# Tuning a minibinder against a flavin reductase

The target was a flavin reductase from Burkholderiaceae, with this sequence: MQNQFSAQELRRAFSCFATGVTVITGLNEDAQPVGITISSFNTVSLNPPLVLWSIGSQSDLCNCFRIGQKQLIHVLDINQKELALVFAKQLNKNSIQMEHRIEPSGLMRLANCLAYFECETVAVHEGGDHHIIVARVLSIEQDSDRHPLLFAQSQFNQLALDPEGSIK

The starting design was a 66-residue minibinder: MRLTDPILISLFKELVEAGKDDEKHEEYQRLKAKIFKEAGITSQDDFLNLHAQYIYEPSEDYGAFQ

In silico complex, binder last:
């Protein structure tokens, strides 16, 4: 099948749609915490409370998010670019201080995030080279004093702020 | 700043490979310093922005940033 564009051209065009950045933590088959950086998070429904995100079909973590699996979605703060990079490629985590705790569920909870959604996968759909994870939101937490890490045009971005650090 | 310099792209490729091995932490730090010098940057924030561009544009697509 022929496309009029390369994968790189498509990714660049996708990035024109500004998003937040998330790290989603889950549990592997040995009940050990895992995590992955995702910018495809979006809202689905208020009643029932549903969100979605997608994961590459070749990811070793696909089985961690099957129907019934719990996950913790971390909406990253502007000061958490390093966390985004670590969980994107699982690169040198010794290069950062990763403040976290382990929840009673076994899920890793990263400190200092803008928002947290505790979720459970309720559906998985095929989406080409990705699986679309639909998850029910079980609990929420947010910190109104923090500001989102954004991703746009293939790079990190931030909201414009007034002199007191509030969003204009 | 946009990541267009082929020398920087090559340094980021080496940096990512070094970052996969915990025993190569010193090599990772040396490559990071070379990137700072080659790019003419002094802030960690500028480095992280270039690093994100490298992961997203010239490397293979993973689930990150999608």
């Amino acid at each position: 099948m022929q496309n009029q564009f390369s994968a790189q051209e498509l990714r660049r065009a996708f990035s024109c749609f500004a998003t937040g950045v998330t790290v989603i933590t889950g549990l592997n088959e040995d009940a050990q915490p895992v995590g992955i950086t995702i910018s495809s998070f979006n809202t689905v429904s208020l009643n029932p409370p549903l969100v979605l995100w997608s994961i590459g079909s070749q990811s070793d973590l696909c089985n961690c998010f099957r129907i019934g699996q719990k996950q913790l979605i971390h909406v990253l703060d502007i000061n958490q670019k390093e966390l985004a990079l670590v969980f994107a490629k699982q690169l040198n985590k010794n290069s950062i201080q990763m403040e976290h705790r382990i929840e009673p569920s076994g899920l890793m909870r990263l400190a200092n995030c803008l928002a947290y959604f505790e979720c459970e996968t309720v559906a998985v759909h095929e989406g080409g080279d990705h699986h679309i994870i639909v998850a029910r939101v079980l609990s929420i937490e947010q910190d109104s004093d923090r500001h989102p890490l954004l991703f746009a045009q293939s790079q990190f971005n931030q909201l414009a702020l007034d002199p007191e650090g509030s969003i204009k | 700043m946009r990541l267009t310099d082929p020398i920087l792209i090559s340094l980021f490729k080496e940096l990512v490979e070094a970052g996969k091995d915990d025993e190569k932490h010193e090599e990772y730090q040396r490559l990071k310093a070379k990137i700072f010098k080659e790019a003419g940057i002094t802030s960690q924030d500028d480095f992280l922005n270039l690093h994100a561009q490298y992961i997203y544009e010239p490397s293979e697509d993973y689930g990150a940033f999608q």

The site combined a basic helix bearing target R11 and R12, an aromatic and polar stretch from F151 to F156, and another helix presenting K81, E82 and L85. The binder laid its third helix across them, with D45 and L48 against target K81, A52 on F156, and Y56 and E57 beside the arginines. The binder's tail, ending in F65 and Q66, reached target T37, S39 and S40.

All structures and binding outcomes here are computational estimates, and none was measured. Each variant was built on the best design so far, called the reference, and compared with it.

## 1. H25E, Q44N, L50I and G63F

Together, H25E, Q44N, L50I and G63F left predicted binding about the same. The shorter N44 gave up the hydrogen bond to target E82, and binder Q53 lost its bond to Q155. F63 only grazed target H130, while positions 25 and 50 had no lasting contact before or after. The starting design remained the reference.

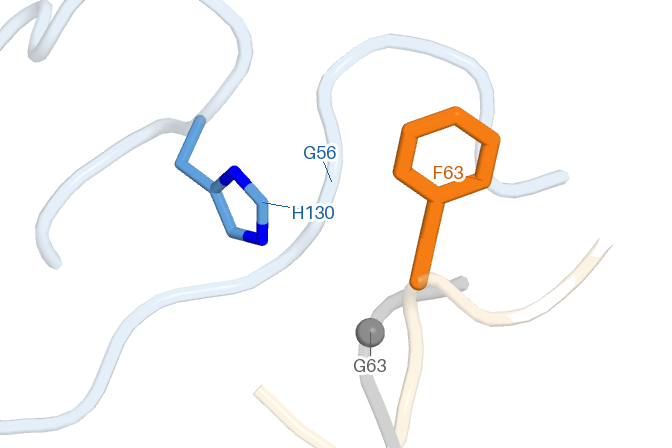
G63F near target G56 and H130, with the old side chain in gray, the new one in orange and target residues in blue. Throughout, dashed lines are the polar contacts of just the one model drawn; the description keeps to bonds found in a majority of the models.

## 2. V16R, D45Y, Y56Q and Q66W

With V16R, D45Y, Y56Q and Q66W, predicted binding was weaker. The variant could not be placed reliably, so its contacts were unknown. In the reference, D45 formed a salt bridge with target K81, and Y56 nestled among R11, S15, F151 and S154. Removing that charge or that ring could plausibly have hurt, but the mutations were not separated.

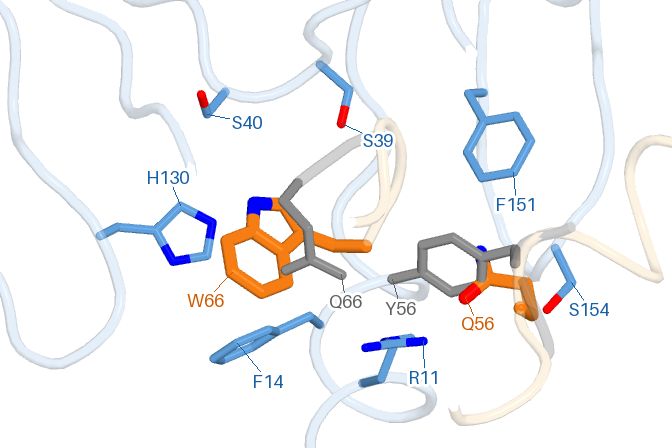
Q66W and Y56Q, with target R11, S39, S40, H130, F151 and S154.

## 3. D45S, D61S, G63L and F65A

The combination of D45S, D61S, G63L and F65A also weakened predicted binding and gave no dependable pose. S45 lacked the charge that had paired with target K81, and A65 lacked the ring that had rested on T37, F151 and F156. Positions 61 and 63 had made no steady contact, making them less obvious suspects.

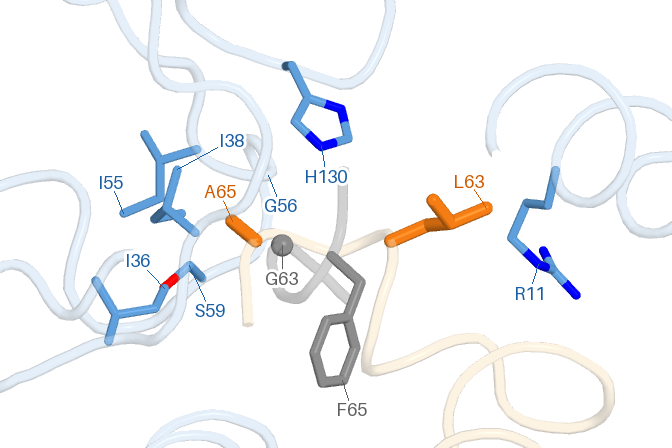
F65A and G63L, with the variant laid onto the earlier design's pose, near target R11, I36, I38 and H130.

## 4. L48E and S59W

Predicted binding for L48E with S59W was weaker, again without a trustworthy placement. L48 had lain against target K81 and E82, where a glutamate might be repelled by E82. S59 had bonded to target R11 through its backbone, an arrangement a bulky indole might disturb. Neither mutation was kept.

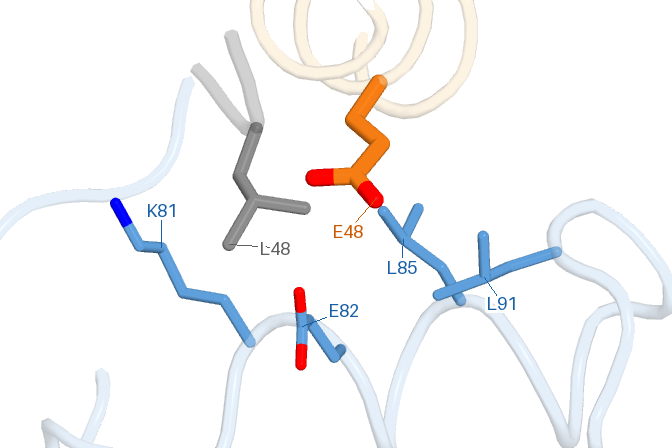
L48E beside target K81, E82, L85 and L91.

## 5. K20R and I55M

K20R and I55M made predicted binding stronger. On the binder's first helix, K20 had lacked a steady partner, whereas R20 hydrogen-bonded to the backbone of target K89. I55 had only skimmed target L85, but M55 settled against L85 and A88, perhaps because its flexible, unbranched side chain reached farther. Either could have supplied the gain, and both entered the new reference.

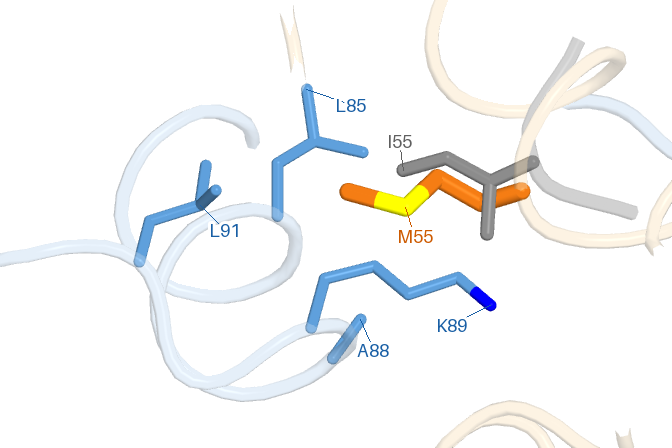
I55M with target L85, A88, K89 and L91.

## 6. A64G

A64G made no appreciable difference to predicted binding. The alanine had sat against target T37 and A88, where glycine made only glancing contact, and binder Q66 lost its backbone bonds to target S40. Those interactions apparently contributed little in this background. The reference kept A64.

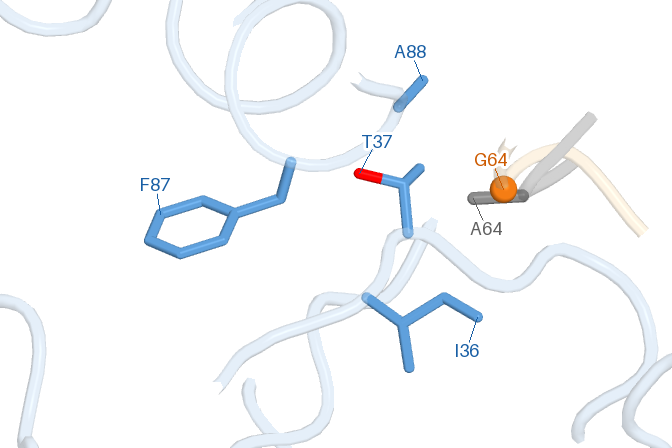
A64G among target I36, T37, F87 and A88.

## 7. Q53N and F65V

After Q53N and F65V, predicted binding was essentially unchanged. Position 53 moved its hydrogen bond from target Q155 to the backbone of S154, and binder M1 picked up Q155. V65 retained none of the phenylalanine's contacts with target T37, F151 and F156. The contacts did not explain why so visible a loss cost so little. The variant was not carried forward.

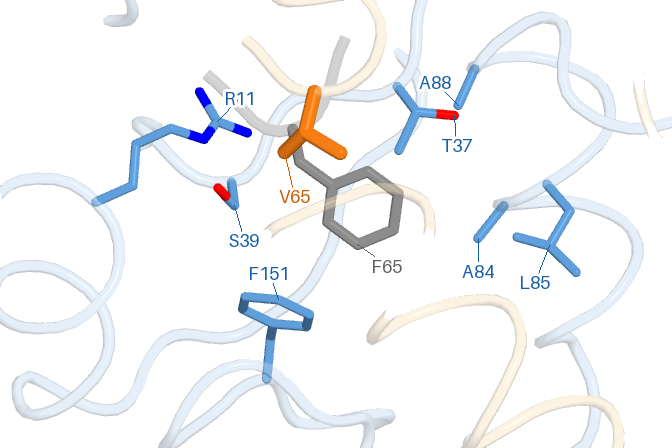
F65V with target T37, S39, L85, A88 and F151.

## 8. E57F

E57F left predicted binding level with the reference. The glutamate had formed a salt bridge with target R12 and a hydrogen bond with S154. Phenylalanine instead lay against Q8, R11, R12 and S154. Aromatic rings sit well along arginine side chains, so this packing may have offset the lost polar bonds. E57 stayed.

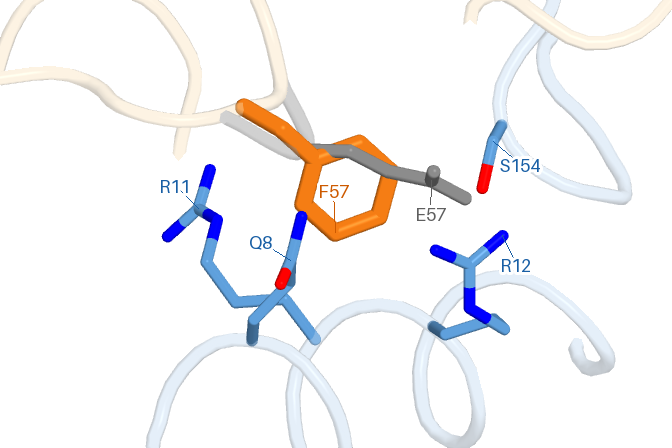
E57F surrounded by target Q8, R11, R12 and S154.

## 9. Y62F

With Y62F, predicted binding held steady. The tyrosine had brushed target R11, and without its hydroxyl the ring leaned on target G56. Elsewhere, binder Q53 lost its bond to Q155 and A64 its contact with A88. This looked like an even exchange, and the reference stood.

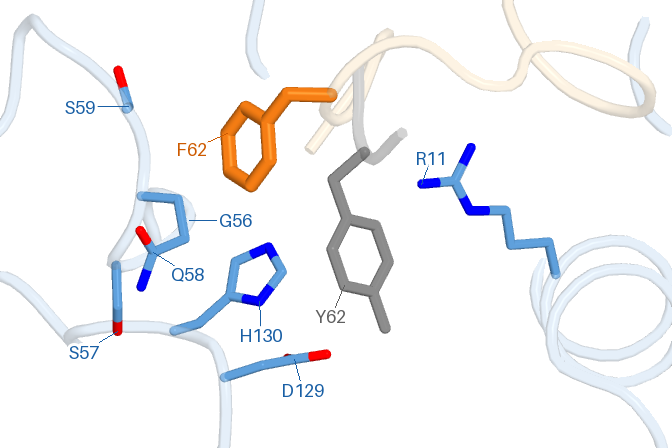
Y62F near target R11, G56, S57 and H130.

## 10. P58Y

P58Y made predicted binding much stronger. The local contacts did not account for it, since proline and tyrosine each only grazed target Q8. Elsewhere, binder S59 gained a hydrogen bond to Q90, F65 met S39, and R2 no longer sat near the like-charged R12, although some other contacts were lost. Removing proline's backbone constraint may have let the end of the helix and the tail resettle. Y58 joined the reference.

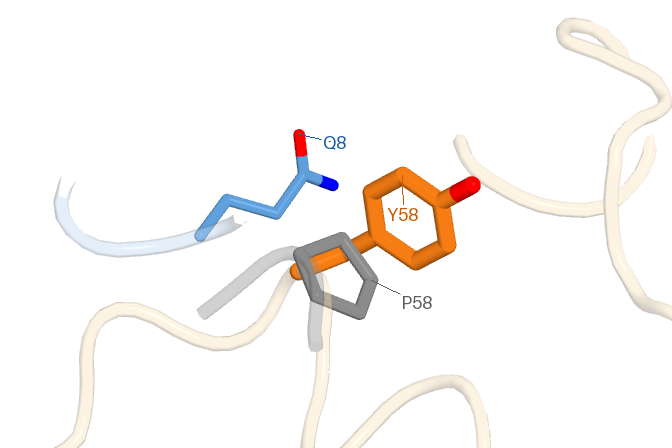
P58Y next to target Q8.

## 11. G19A, R20K, Q44E and H51A

Combining G19A, R20K, Q44E and H51A gave much stronger predicted binding. G19 had already bonded to target N92. A19 made a backbone-to-backbone bond there and, along with the restored K20, pressed against L91. A51 surrendered the histidine's hold on target Q90 and most of its contact with L85, while binder V16 and M55 gained contact with K89, and N49 with F156.

A smaller residue at 51 may have let the first helix fit better against this target loop, though no mutation was isolated. E44 traded a hydrogen bond to target E82 for an unfavorable pairing of like charges, so it may simply have been tolerated. All four mutations went into the new reference.

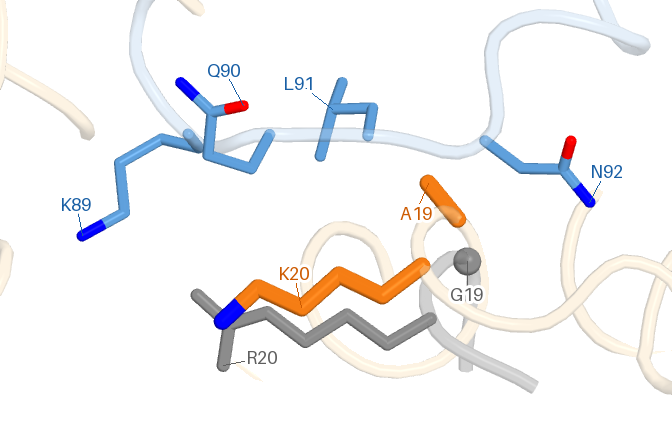
R20K and G19A alongside target K89, Q90, L91 and N92.

## 12. A19G, K20Y, L48Q and E57Y

For A19G, K20Y, L48Q and E57Y, predicted binding was much weaker. Positions 19 and 20 both let go of target L91, with Y20 turning to K89. Q48 put a polar amide beside target L85, and Y57 lost the salt bridge to R12. Because phenylalanine had been tolerated at 57 in an earlier background, the other mutations seemed likelier causes. The reference was retained.

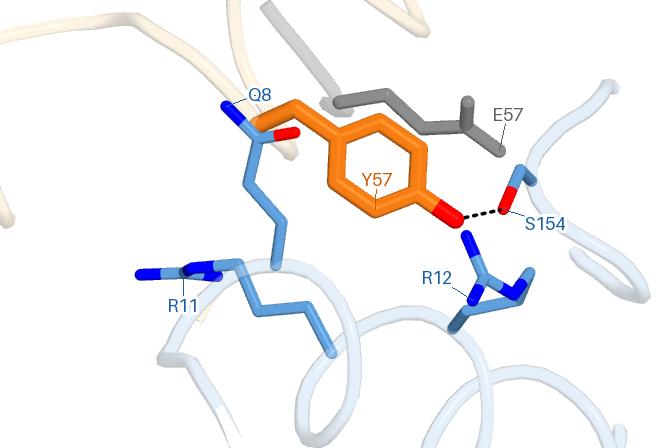
E57Y with target Q8, R11, R12 and S154.

## 13. V16R, K20I, D22L and D61W

V16R, K20I, D22L and D61W sharply weakened predicted binding. W61 still touched target K89 but could not replace the aspartate's salt bridge. R16 shifted from target K89 to Q90, I20 left L91 for K89, and L22 lost the contact with N92. Binder A19 also lost its backbone bond to N92, suggesting a poorer fit along the whole loop. The variant was set aside.

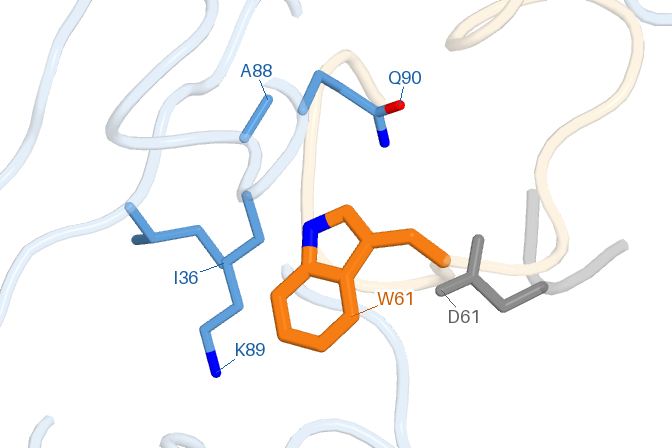
D61W near target I36, A88, K89 and Q90.

## 14. K20T and Y56D

With K20T and Y56D, predicted binding fell far below that of the reference. D56 stayed against target F151 and S154 but lost the tyrosine's contacts with R11 and S15. An acid was apparently no substitute for the ring, even near an arginine. T20 also lost target L91, and the bond from binder A19 to N92 disappeared, so the cost could not be assigned to position 56 alone.

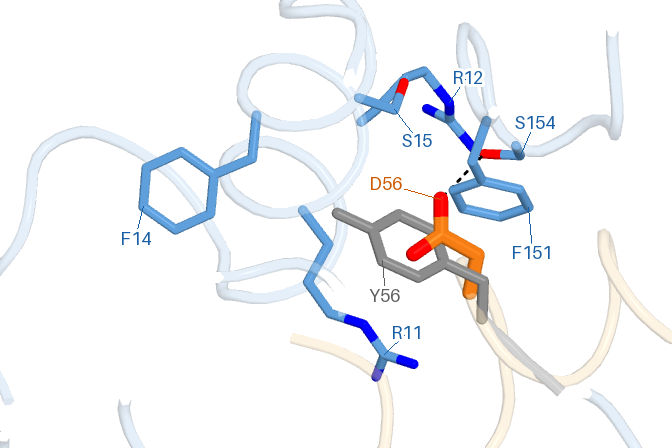
Y56D among target R11, R12, F14, S15, F151 and S154.

## 15. R2I and V16A

The pair R2I and V16A yielded much weaker predicted binding. I2 lost the arginine's hydrogen bond to the backbone of target Q153, and the smaller A16 scarcely reached K89. The bond from binder A19 to N92 and the contact of K20 with L91 also vanished. Valine may have helped seat the first helix, although the loss at position 2 could have mattered as much.

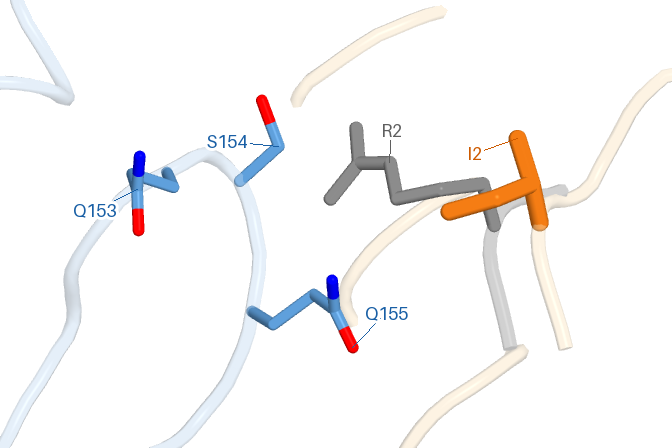
R2I beside target Q153, S154 and Q155.

## 16. A52N and Q53S

A52N and Q53S left predicted binding far weaker. N52 touched target L85 as well as F156, but placing an amide between nonpolar side chains probably carried a desolvation cost. The shorter S53 kept only faint contact with target S154 and Q155, and binder R2, V16 and N49 lost their contacts with Q153, K89 and F156, respectively. Neither mutation was adopted.

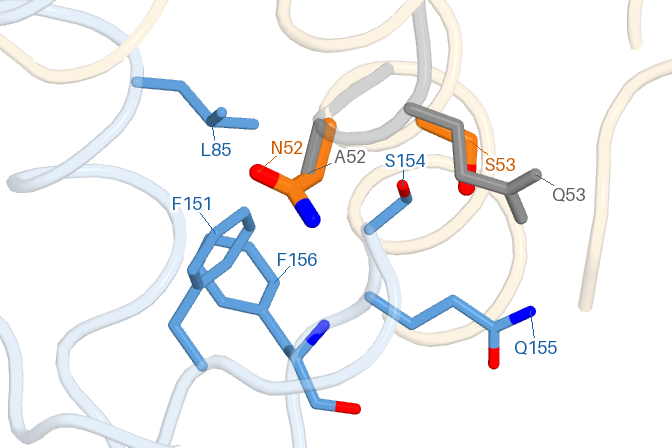
A52N and Q53S with target L85, F151, S154, Q155 and F156.

## The final design and what the target favors

The best design was variant 11, with much stronger predicted binding than the start. It carried G19A, Q44E, H51A, I55M and P58Y, position 20 having returned to lysine.

Its sequence was: MRLTDPILISLFKELVEAAKDDEKHEEYQRLKAKIFKEAGITSEDDFLNLAAQYMYEYSEDYGAFQ

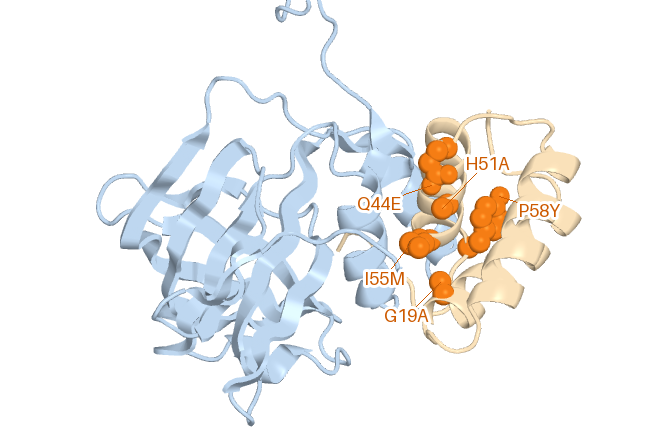
The whole final complex, with the target in pale blue, the binder in pale orange and side chains that differ from the start as orange spheres.

The predictions favored a third helix with a nonpolar face: L48 and a flexible M55 against target L85, a small A52 on F156, and an aromatic Y56 between R11 and F151. Around it, the acidic D45 and D61 paired with target K81 and K89, and R2 bonded to the backbone of Q153. They also favored a first helix seated against target K89 to N92 through V16, A19 and K20, accompanied by a small residue at 51. Most of these preferences were inferred from grouped mutations. Only tyrosine in place of proline at 58 gave a gain on its own.

Binder position 57 accepted either glutamate or phenylalanine, and the tail tolerated Y62F, A64G and, alongside Q53N, even F65V, all in an earlier background. The predictions disfavored variants that put polar side chains at 48 or 52, removed the ring at 56, stripped the acids facing the target's lysines, or loosened the first helix's hold on target L91 and N92.